Side-chain preferences of an antibody Fv directed at immunity protein 35

The target was immunity protein 35 of a polymorphic toxin system from Pseudonocardiaceae, or possibly one domain of it. The site comprised several strands, a short helix and adjoining loops.

Target sequence: MTDEEREWVAEEAPRMFAVVERDPEFQVAAWGLAFEDSAQVVSEDGTVRMNLQGPESCLHLFRGSELMWLDDVPHVPAACLPDHQVRPG

Starting Fv: VH: QVQLVQSGAEVKKPGSSVKVSCKASGGSIRSYIHSWVRQAPGQGLEWMGWIILLYGAYNYAQKFQGRVIITADESSNTAYMELNSLKSEDTAVYYCAKSASDYEGEDVDISDFYIDIWGQGTMVTVSS VL: DIVLTQTPLSLPVSLGDQASISCRSSQSIVSSNGDDQLHWYLQKPGQSPKLLIYKASNRYSGVPDRFSGSGSGTDFTLKISRVEAEDLGVYFCSQTNRYGPITFGAGTKLELK

In silico complex, binder last:
Amino acid sequence: MTDEEREWVAEEAPRMFAVVERDPEFQVAAWGLAFEDSAQVVSEDGTVRMNLQGPESCLHLFRGSELMWLDDVPHVPAACLPDHQVRPG
Amino acid sequence: QVQLVQSGAEVKKPGSSVKVSCKASGGSIRSYIHSWVRQAPGQGLEWMGWIILLYGAYNYAQKFQGRVIITADESSNTAYMELNSLKSEDTAVYYCAKSASDYEGEDVDISDFYIDIWGQGTMVTVSS
Amino acid sequence: DIVLTQTPLSLPVSLGDQASISCRSSQSIVSSNGDDQLHWYLQKPGQSPKLLIYKASNRYSGVPDRFSGSGSGTDFTLKISRVEAEDLGVYFCSQTNRYGPITFGAGTKLELK
Repeated sequence: MTDEEREWVAEEAPRMFAVVERDPEFQVAAWGLAFEDSAQVVSEDGTVRMNLQGPESCLHLFRGSELMWLDDVPHVPAACLPDHQVRPG
Repeated sequence: QVQLVQSGAEVKKPGSSVKVSCKASGGSIRSYIHSWVRQAPGQGLEWMGWIILLYGAYNYAQKFQGRVIITADESSNTAYMELNSLKSEDTAVYYCAKSASDYEGEDVDISDFYIDIWGQGTMVTVSS
Repeated sequence: DIVLTQTPLSLPVSLGDQASISCRSSQSIVSSNGDDQLHWYLQKPGQSPKLLIYKASNRYSGVPDRFSGSGSGTDFTLKISRVEAEDLGVYFCSQTNRYGPITFGAGTKLELK
């Protein structure tokens, strides 16, 4: 029941993404949360805050940027890995 | 061409608030960067912040964080700047301004724009 | 914050003279698409600023061709080939770098000798 509630909240959570730039060097320009019909985005320094129609709108506002979806990054405890290895980052 | 007409001069006491309006005509305020800049008597220009109504985006200068609120009402085509907790050093002419860019359609690029049209200015005097 | 340093702060001229105003940025203001985000404005007494030059070298609509802008990276120049009476006032440079506040130079007053 408590674990069921945690699983439900995790499944309902918005997807998190970063707006990243590679030129002149790799950096994060902004952080975002994707909702069904919108995205909430905050610039790295916290001074730009946006309610967007979707994450793709960031590519217009931060020209030359890319989206990096953070829920695709594995966070597996070492004890849970098949051979108890931790992959270096 | 877009024209920006601001509300009239105001005299305020320290600790109070002011809300300046900026009504646009000749175009919608929805898709451009709407900025506020002030100029104290005999001084240069100081940027306060901007909004983009289309995206609900805003950016406030750190000096004004917590004191400034920039809003807009699309139905009246009017933007507003509210400055709270006024001090004597807030005595200035306050300008609204809008961006232009070289991009087609309703795209707005916060890394590639310029201010093209300014309002006439609103004198706000803060004195005891 | 990006600091814009204008020189000179006062520029006395005779009508018909050539005038040159410098703006130096504390760091590069080139956007990712290669455009310098440096703009020039004229503010006449009792008026709001008016745009002259955007992105270093582009004349705004209705601006006479005696105004020209040049430079890149950190060093920018506004030139007036033949000063006219309506050109008198205070000139400001400005930058619109997306990651920081919009900033302005201190201004250059163009005035008659």

Residues are numbered sequentially along each chain; binder residues carry the prefix VH or VL, and unprefixed residues belong to the target. Initially, CDR-H2 lay against strand residues Val48 and Met50 and helix residues Ser57 and Leu61. CDR-H3 followed the helix into the next loop, from His60 to Arg63, while CDR-L3 met Glu21 and Ala29. All structures, and every verdict on binding, came from computation rather than measurement. Each candidate was made from the best design so far, termed the parent sequence, and compared with it.

(1) VH Asp109→Glu, in CDR-H3, was predicted to be tolerated. Both acids lay against Arg63 and formed a salt bridge with it, so the extra methylene apparently added nothing. The parent sequence was kept.

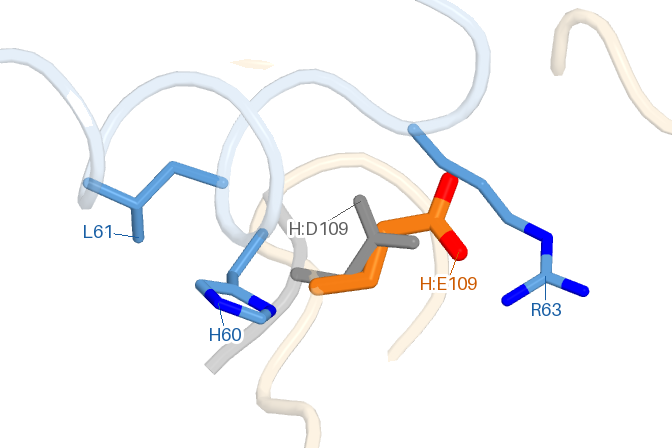
VH Asp109→Glu beside target His60, Leu61 and Arg63, with the old side chain gray, the new one orange and target residues blue. Only one of the repeated predictions is pictured each time, with dashes for its possible hydrogen bonds; a bond that most other predictions lack is treated as absent in the text.

(2) VH Asp107→Asn, also in CDR-H3, was predicted to leave binding unchanged and was not adopted. The amide preserved the acid's hydrogen bond to His60, suggesting that this contact did not require a negative charge.

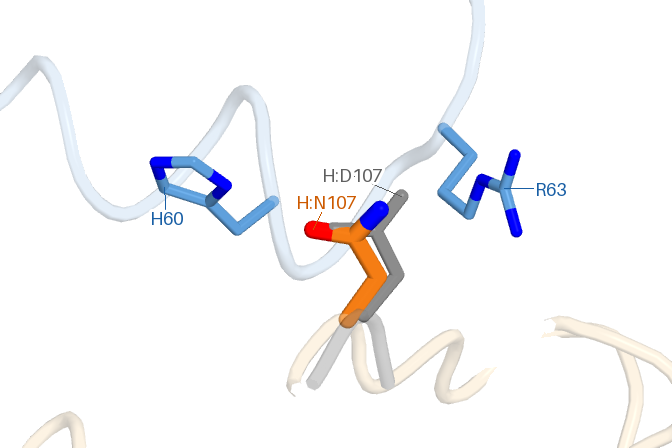
VH Asp107→Asn, overlaid near target His60 and Arg63.

(3) VH Ala57→Thr, in CDR-H2, was predicted to weaken binding and was discarded. Alanine had rested against Met50, but the variant could not be placed reliably on the target. Crowding by the branched side chain was therefore only a conjecture.

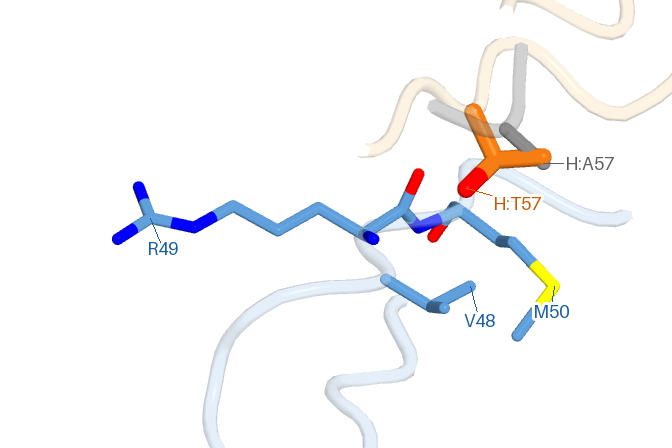
VH Ala57→Thr laid onto the earlier pose, with target Val48, Arg49 and Met50.

(4) VH Asp109→Phe was predicted to strengthen binding greatly, and the candidate became the parent sequence. Whereas aspartate had engaged only Arg63, the ring lay across His60, Leu61, Phe62 and Arg63. The original salt bridge disappeared, but VH Asp112 formed another with Arg63. VH Val108 gained a main-chain hydrogen bond with His60, and VL Asn33 came against Arg63 as VH Tyr103 lost its packing there. Broad aromatic coverage of the helix end seemed to be worth more than an acid at this position.

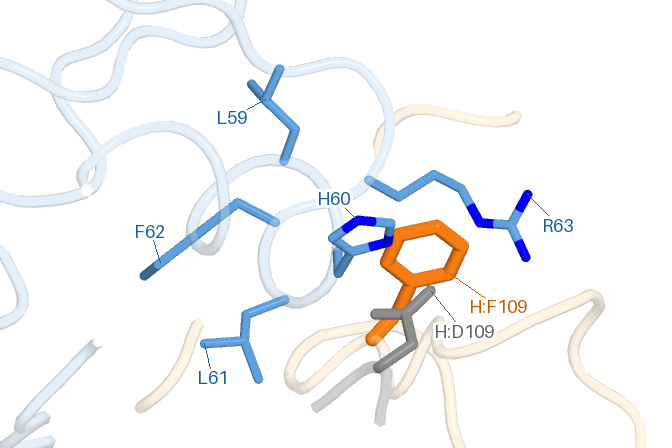
VH Asp109→Phe with target residues Leu59 to Arg63.

(5) VL Tyr99→Trp, in CDR-L3, underperformed in silico and was dropped. Tyrosine had contacted Ala29 and Phe62 and hydrogen-bonded to Glu21 and, through its backbone, Thr47. In a shifted pose, tryptophan instead met Met50, Leu61 and Phe62 and bonded to the Leu61 backbone. CDR-H2 gained hydrogen bonds to Arg49, Asn51 and Gln53, but VH Phe109 lost Leu61, and VH Ile110 lost both its main-chain bond with Leu61 and its contact with Phe62. The larger ring may have competed with CDR-H3 for this surface.

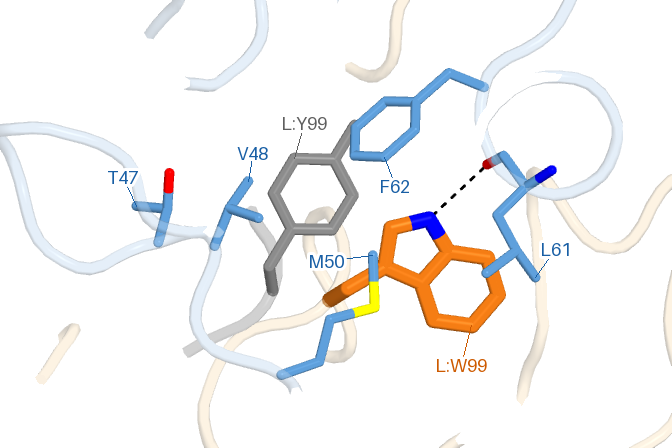
VL Tyr99→Trp, overlaid near target Thr47, Met50, Leu61 and Phe62.

(6) VH Ile52→Leu, in CDR-H2, was predicted to be neutral, leaving the parent sequence in place. Either isomer only grazed Leu61. Elsewhere, a new contact between VH Glu106 and His60 may have offset the loss of the VL Tyr99 bond to Glu21 and the approach of VL Lys55 to the similarly charged Arg63.

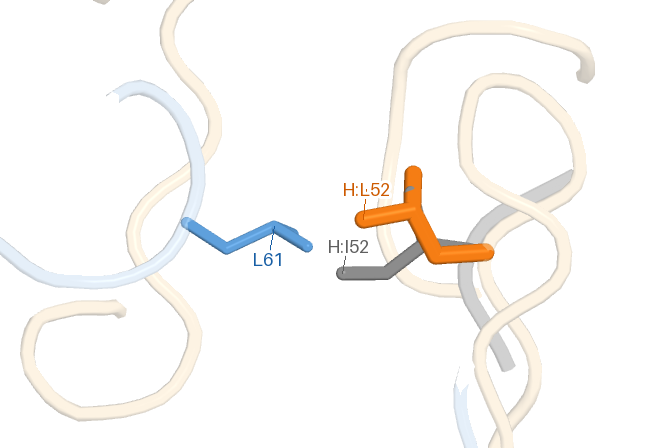
VH Ile52→Leu beside target Leu61.

(7) VL Pro101→Gln, in CDR-L3, was predicted to boost binding and was carried forward. Proline had made no persistent target contact, whereas glutamine reached Val48. Packing the longer side chain on this nonpolar strand residue plausibly outweighed the loss of the VL Tyr99 hydrogen bond to Glu21, although removing proline might also have relaxed the loop.

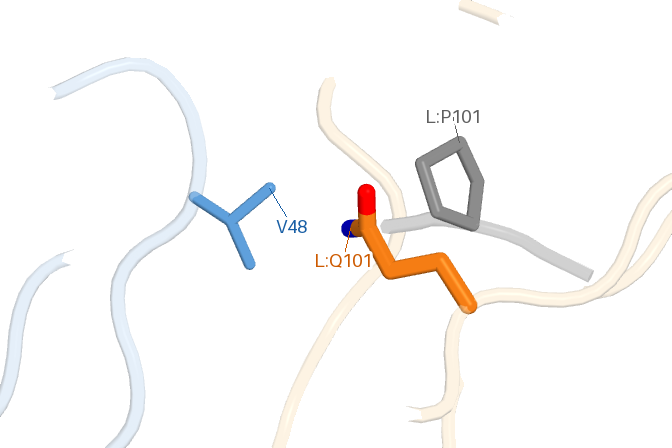
VL Pro101→Gln, overlaid near target Val48.

(8) VH Tyr55→Asn, in CDR-H2, was predicted to be severely damaging and was rejected. The main-chain hydrogen bond with Gln53 survived, but the ring's contacts with Ser57, His60 and Leu61 vanished. A small polar amide presumably could not cover the helix, and a new bond from VH Glu106 to His60 did not compensate.

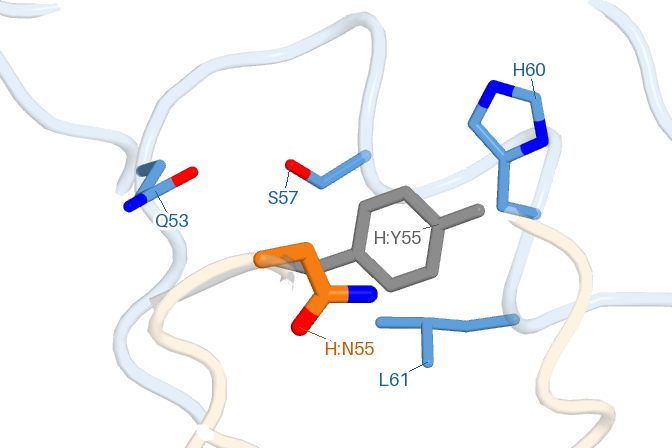
VH Tyr55→Asn with target Gln53, Ser57, His60 and Leu61.

(9) VH Gly56→Arg, at the next position, matched the parent sequence in silico and was not retained. Glycine had only skimmed Asn51, Leu52 and Gln53. Arginine lay against Asn51 and made a main-chain hydrogen bond with it, but VH Ile110 lost its packing on Leu61, perhaps cancelling the gain.

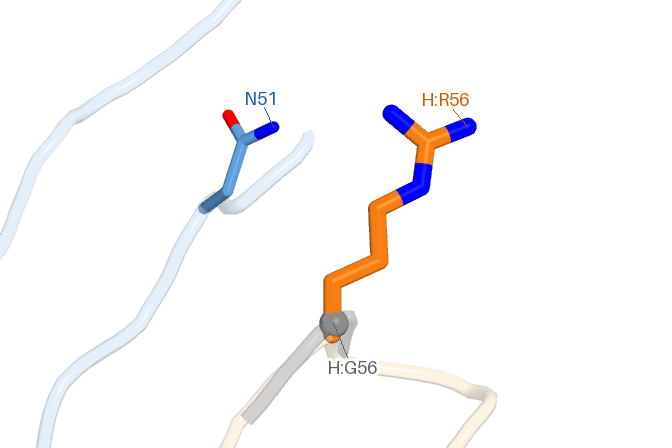
VH Gly56→Arg, overlaid near target Asn51.

(10) VL Asn33→His, in CDR-L1, was predicted to preserve binding. The imidazole rested against Arg63 as the amide had, with no evident benefit from the ring, and asparagine was kept.

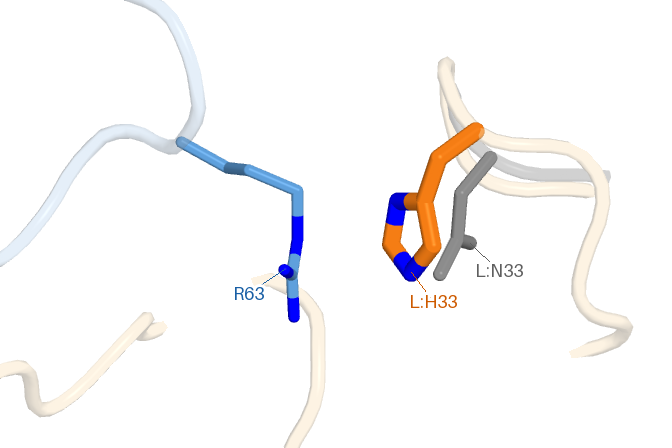
VL Asn33→His beside target Arg63.

(11) VH Ile52→Thr was predicted to diminish binding and was set aside. Contact with Leu61 remained marginal, and VH Ala57 even gained packing there, so the contacts did not explain the result. Since leucine had been tolerated, a larger hydrophobic residue may have helped to support CDR-H2 itself.

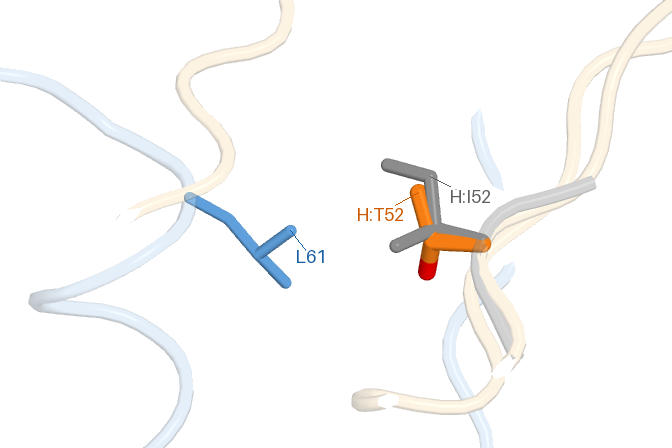
VH Ile52→Thr, overlaid near target Leu61.

(12) The reversion VH Phe109→Asp was predicted to destabilize the complex, so phenylalanine stayed. Aspartate recovered its salt bridge with Arg63 but gave up His60, Leu61 and Phe62, while VL Asn33 lost contact with Arg63. This supported the inference that coverage mattered more here than charge pairing.

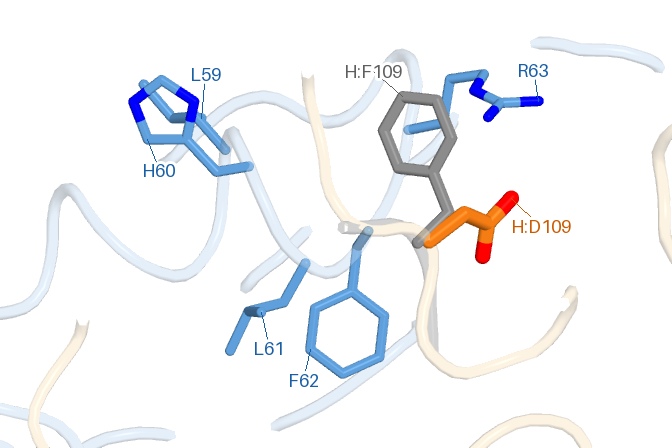
VH Phe109→Asp with target residues Leu59 to Arg63.

(13) VH Ala57→Asn underperformed by a wide margin in silico and was discarded. In this parent sequence, alanine lightly touched Asn51, Leu52 and Leu61; asparagine settled against Leu52. Together with the threonine result, this suggested a confined, nonpolar space poorly suited to larger polar groups.

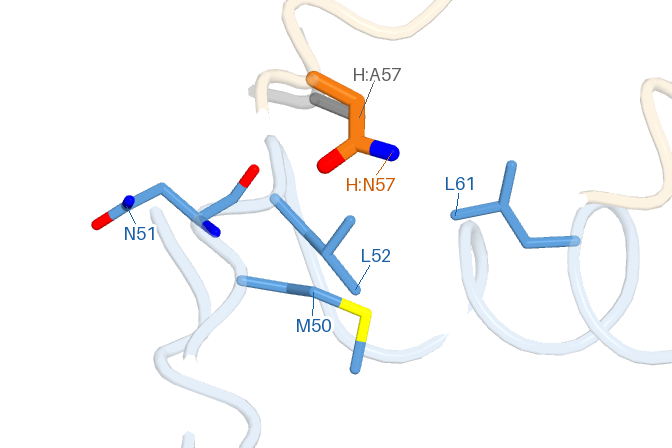
VH Ala57→Asn with target Met50, Asn51, Leu52 and Leu61.

(14) VH Tyr103→Trp, in CDR-H3, was predicted to be tolerated but was not adopted. Neither ring did more than brush Arg63, so the additional aromatic area apparently found nothing to cover.

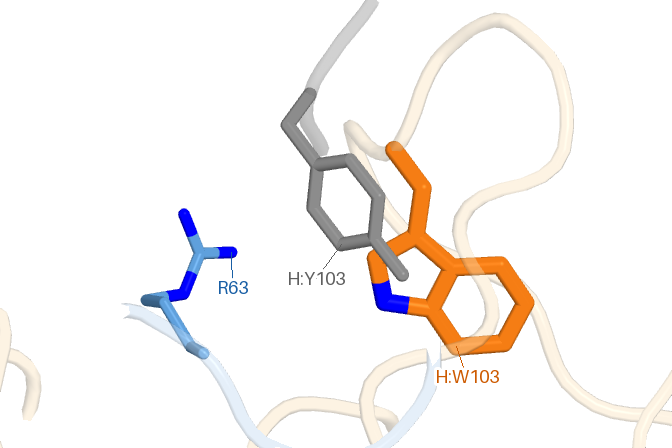
VH Tyr103→Trp beside target Arg63.

(15) With VH Gly56→Ala, predicted binding was essentially unchanged, and glycine remained. Like arginine, alanine replaced glancing contacts with packing and a main-chain hydrogen bond at Asn51. That such different residues behaved alike suggested a position largely indifferent to side-chain size.

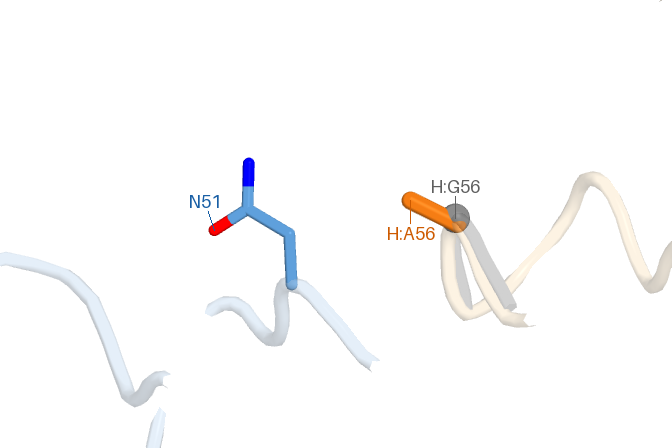
VH Gly56→Ala, overlaid near target Asn51.

(16) VH Asn59→Ser, in CDR-H2, was predicted to be advantageous and entered the parent sequence. Asparagine had been only loosely associated with Val48, Arg49 and Met50. Serine hydrogen-bonded to the Arg49 backbone and lay against Met50, which VH Trp50 now also contacted. The shorter side chain probably allowed a closer fit to the target strand.

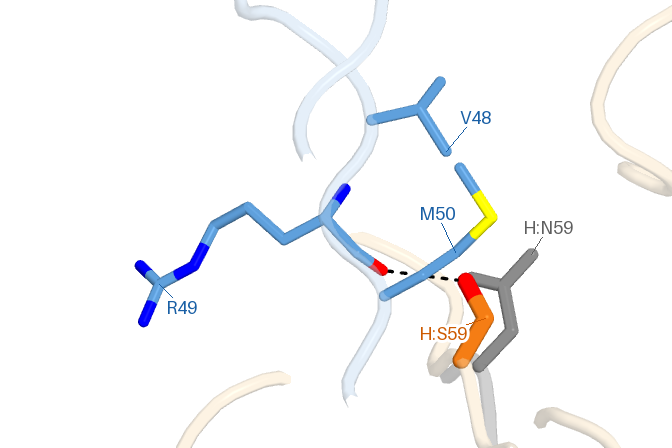
VH Asn59→Ser with target Val48, Arg49 and Met50.

The best design combined VH Asp109→Phe, VL Pro101→Gln and VH Asn59→Ser. It far outperformed the starting Fv in silico, and its interface was predicted with confidence.

Final Fv: VH: QVQLVQSGAEVKKPGSSVKVSCKASGGSIRSYIHSWVRQAPGQGLEWMGWIILLYGAYSYAQKFQGRVIITADESSNTAYMELNSLKSEDTAVYYCAKSASDYEGEDVFISDFYIDIWGQGTMVTVSS VL: DIVLTQTPLSLPVSLGDQASISCRSSQSIVSSNGDDQLHWYLQKPGQSPKLLIYKASNRYSGVPDRFSGSGSGTDFTLKISRVEAEDLGVYFCSQTNRYGQITFGAGTKLELK

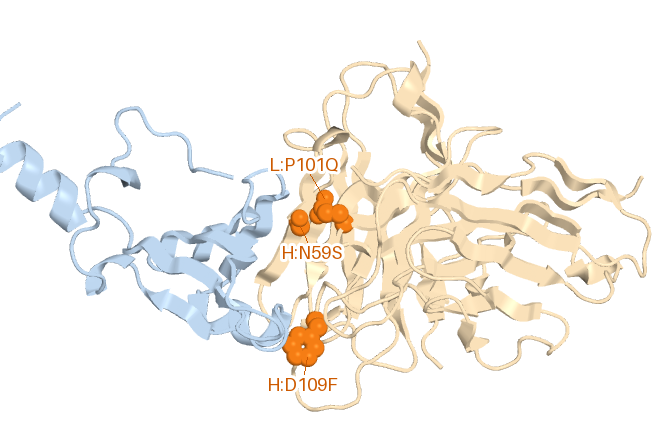
The final complex, with the target pale blue, the binder pale orange and side chains that differ from the start shown as orange spheres.

Overall, the predictions favored aromatic coverage of the target helix and its following loop, supplied by VH Tyr55 and VH Phe109. Around these rings, the final model placed main-chain hydrogen bonds from VH Val108 and VH Ile110 to His60 and Leu61, and paired VH Asp112 with Arg63. Along the strand from Val48 to Leu52, the predictions favored a small nonpolar residue at VH 57, a short hydrogen-bonding one at VH 59, and one able to reach Val48, such as glutamine, at VL 101. Tyrosine was preferred at VL 99, where it contacted Ser43, Val48 and Phe62, next to the salt bridge between VL Arg98 and Glu21.

The edits tried at VH 56, VH 103, VH 107 and VL 33 made little computed difference. The predictions argued against small polar replacements for the rings at VH 55 and VH 109, larger polar residues at VH 57, threonine in place of the hydrophobic side chain at VH 52, and tryptophan at VL 99.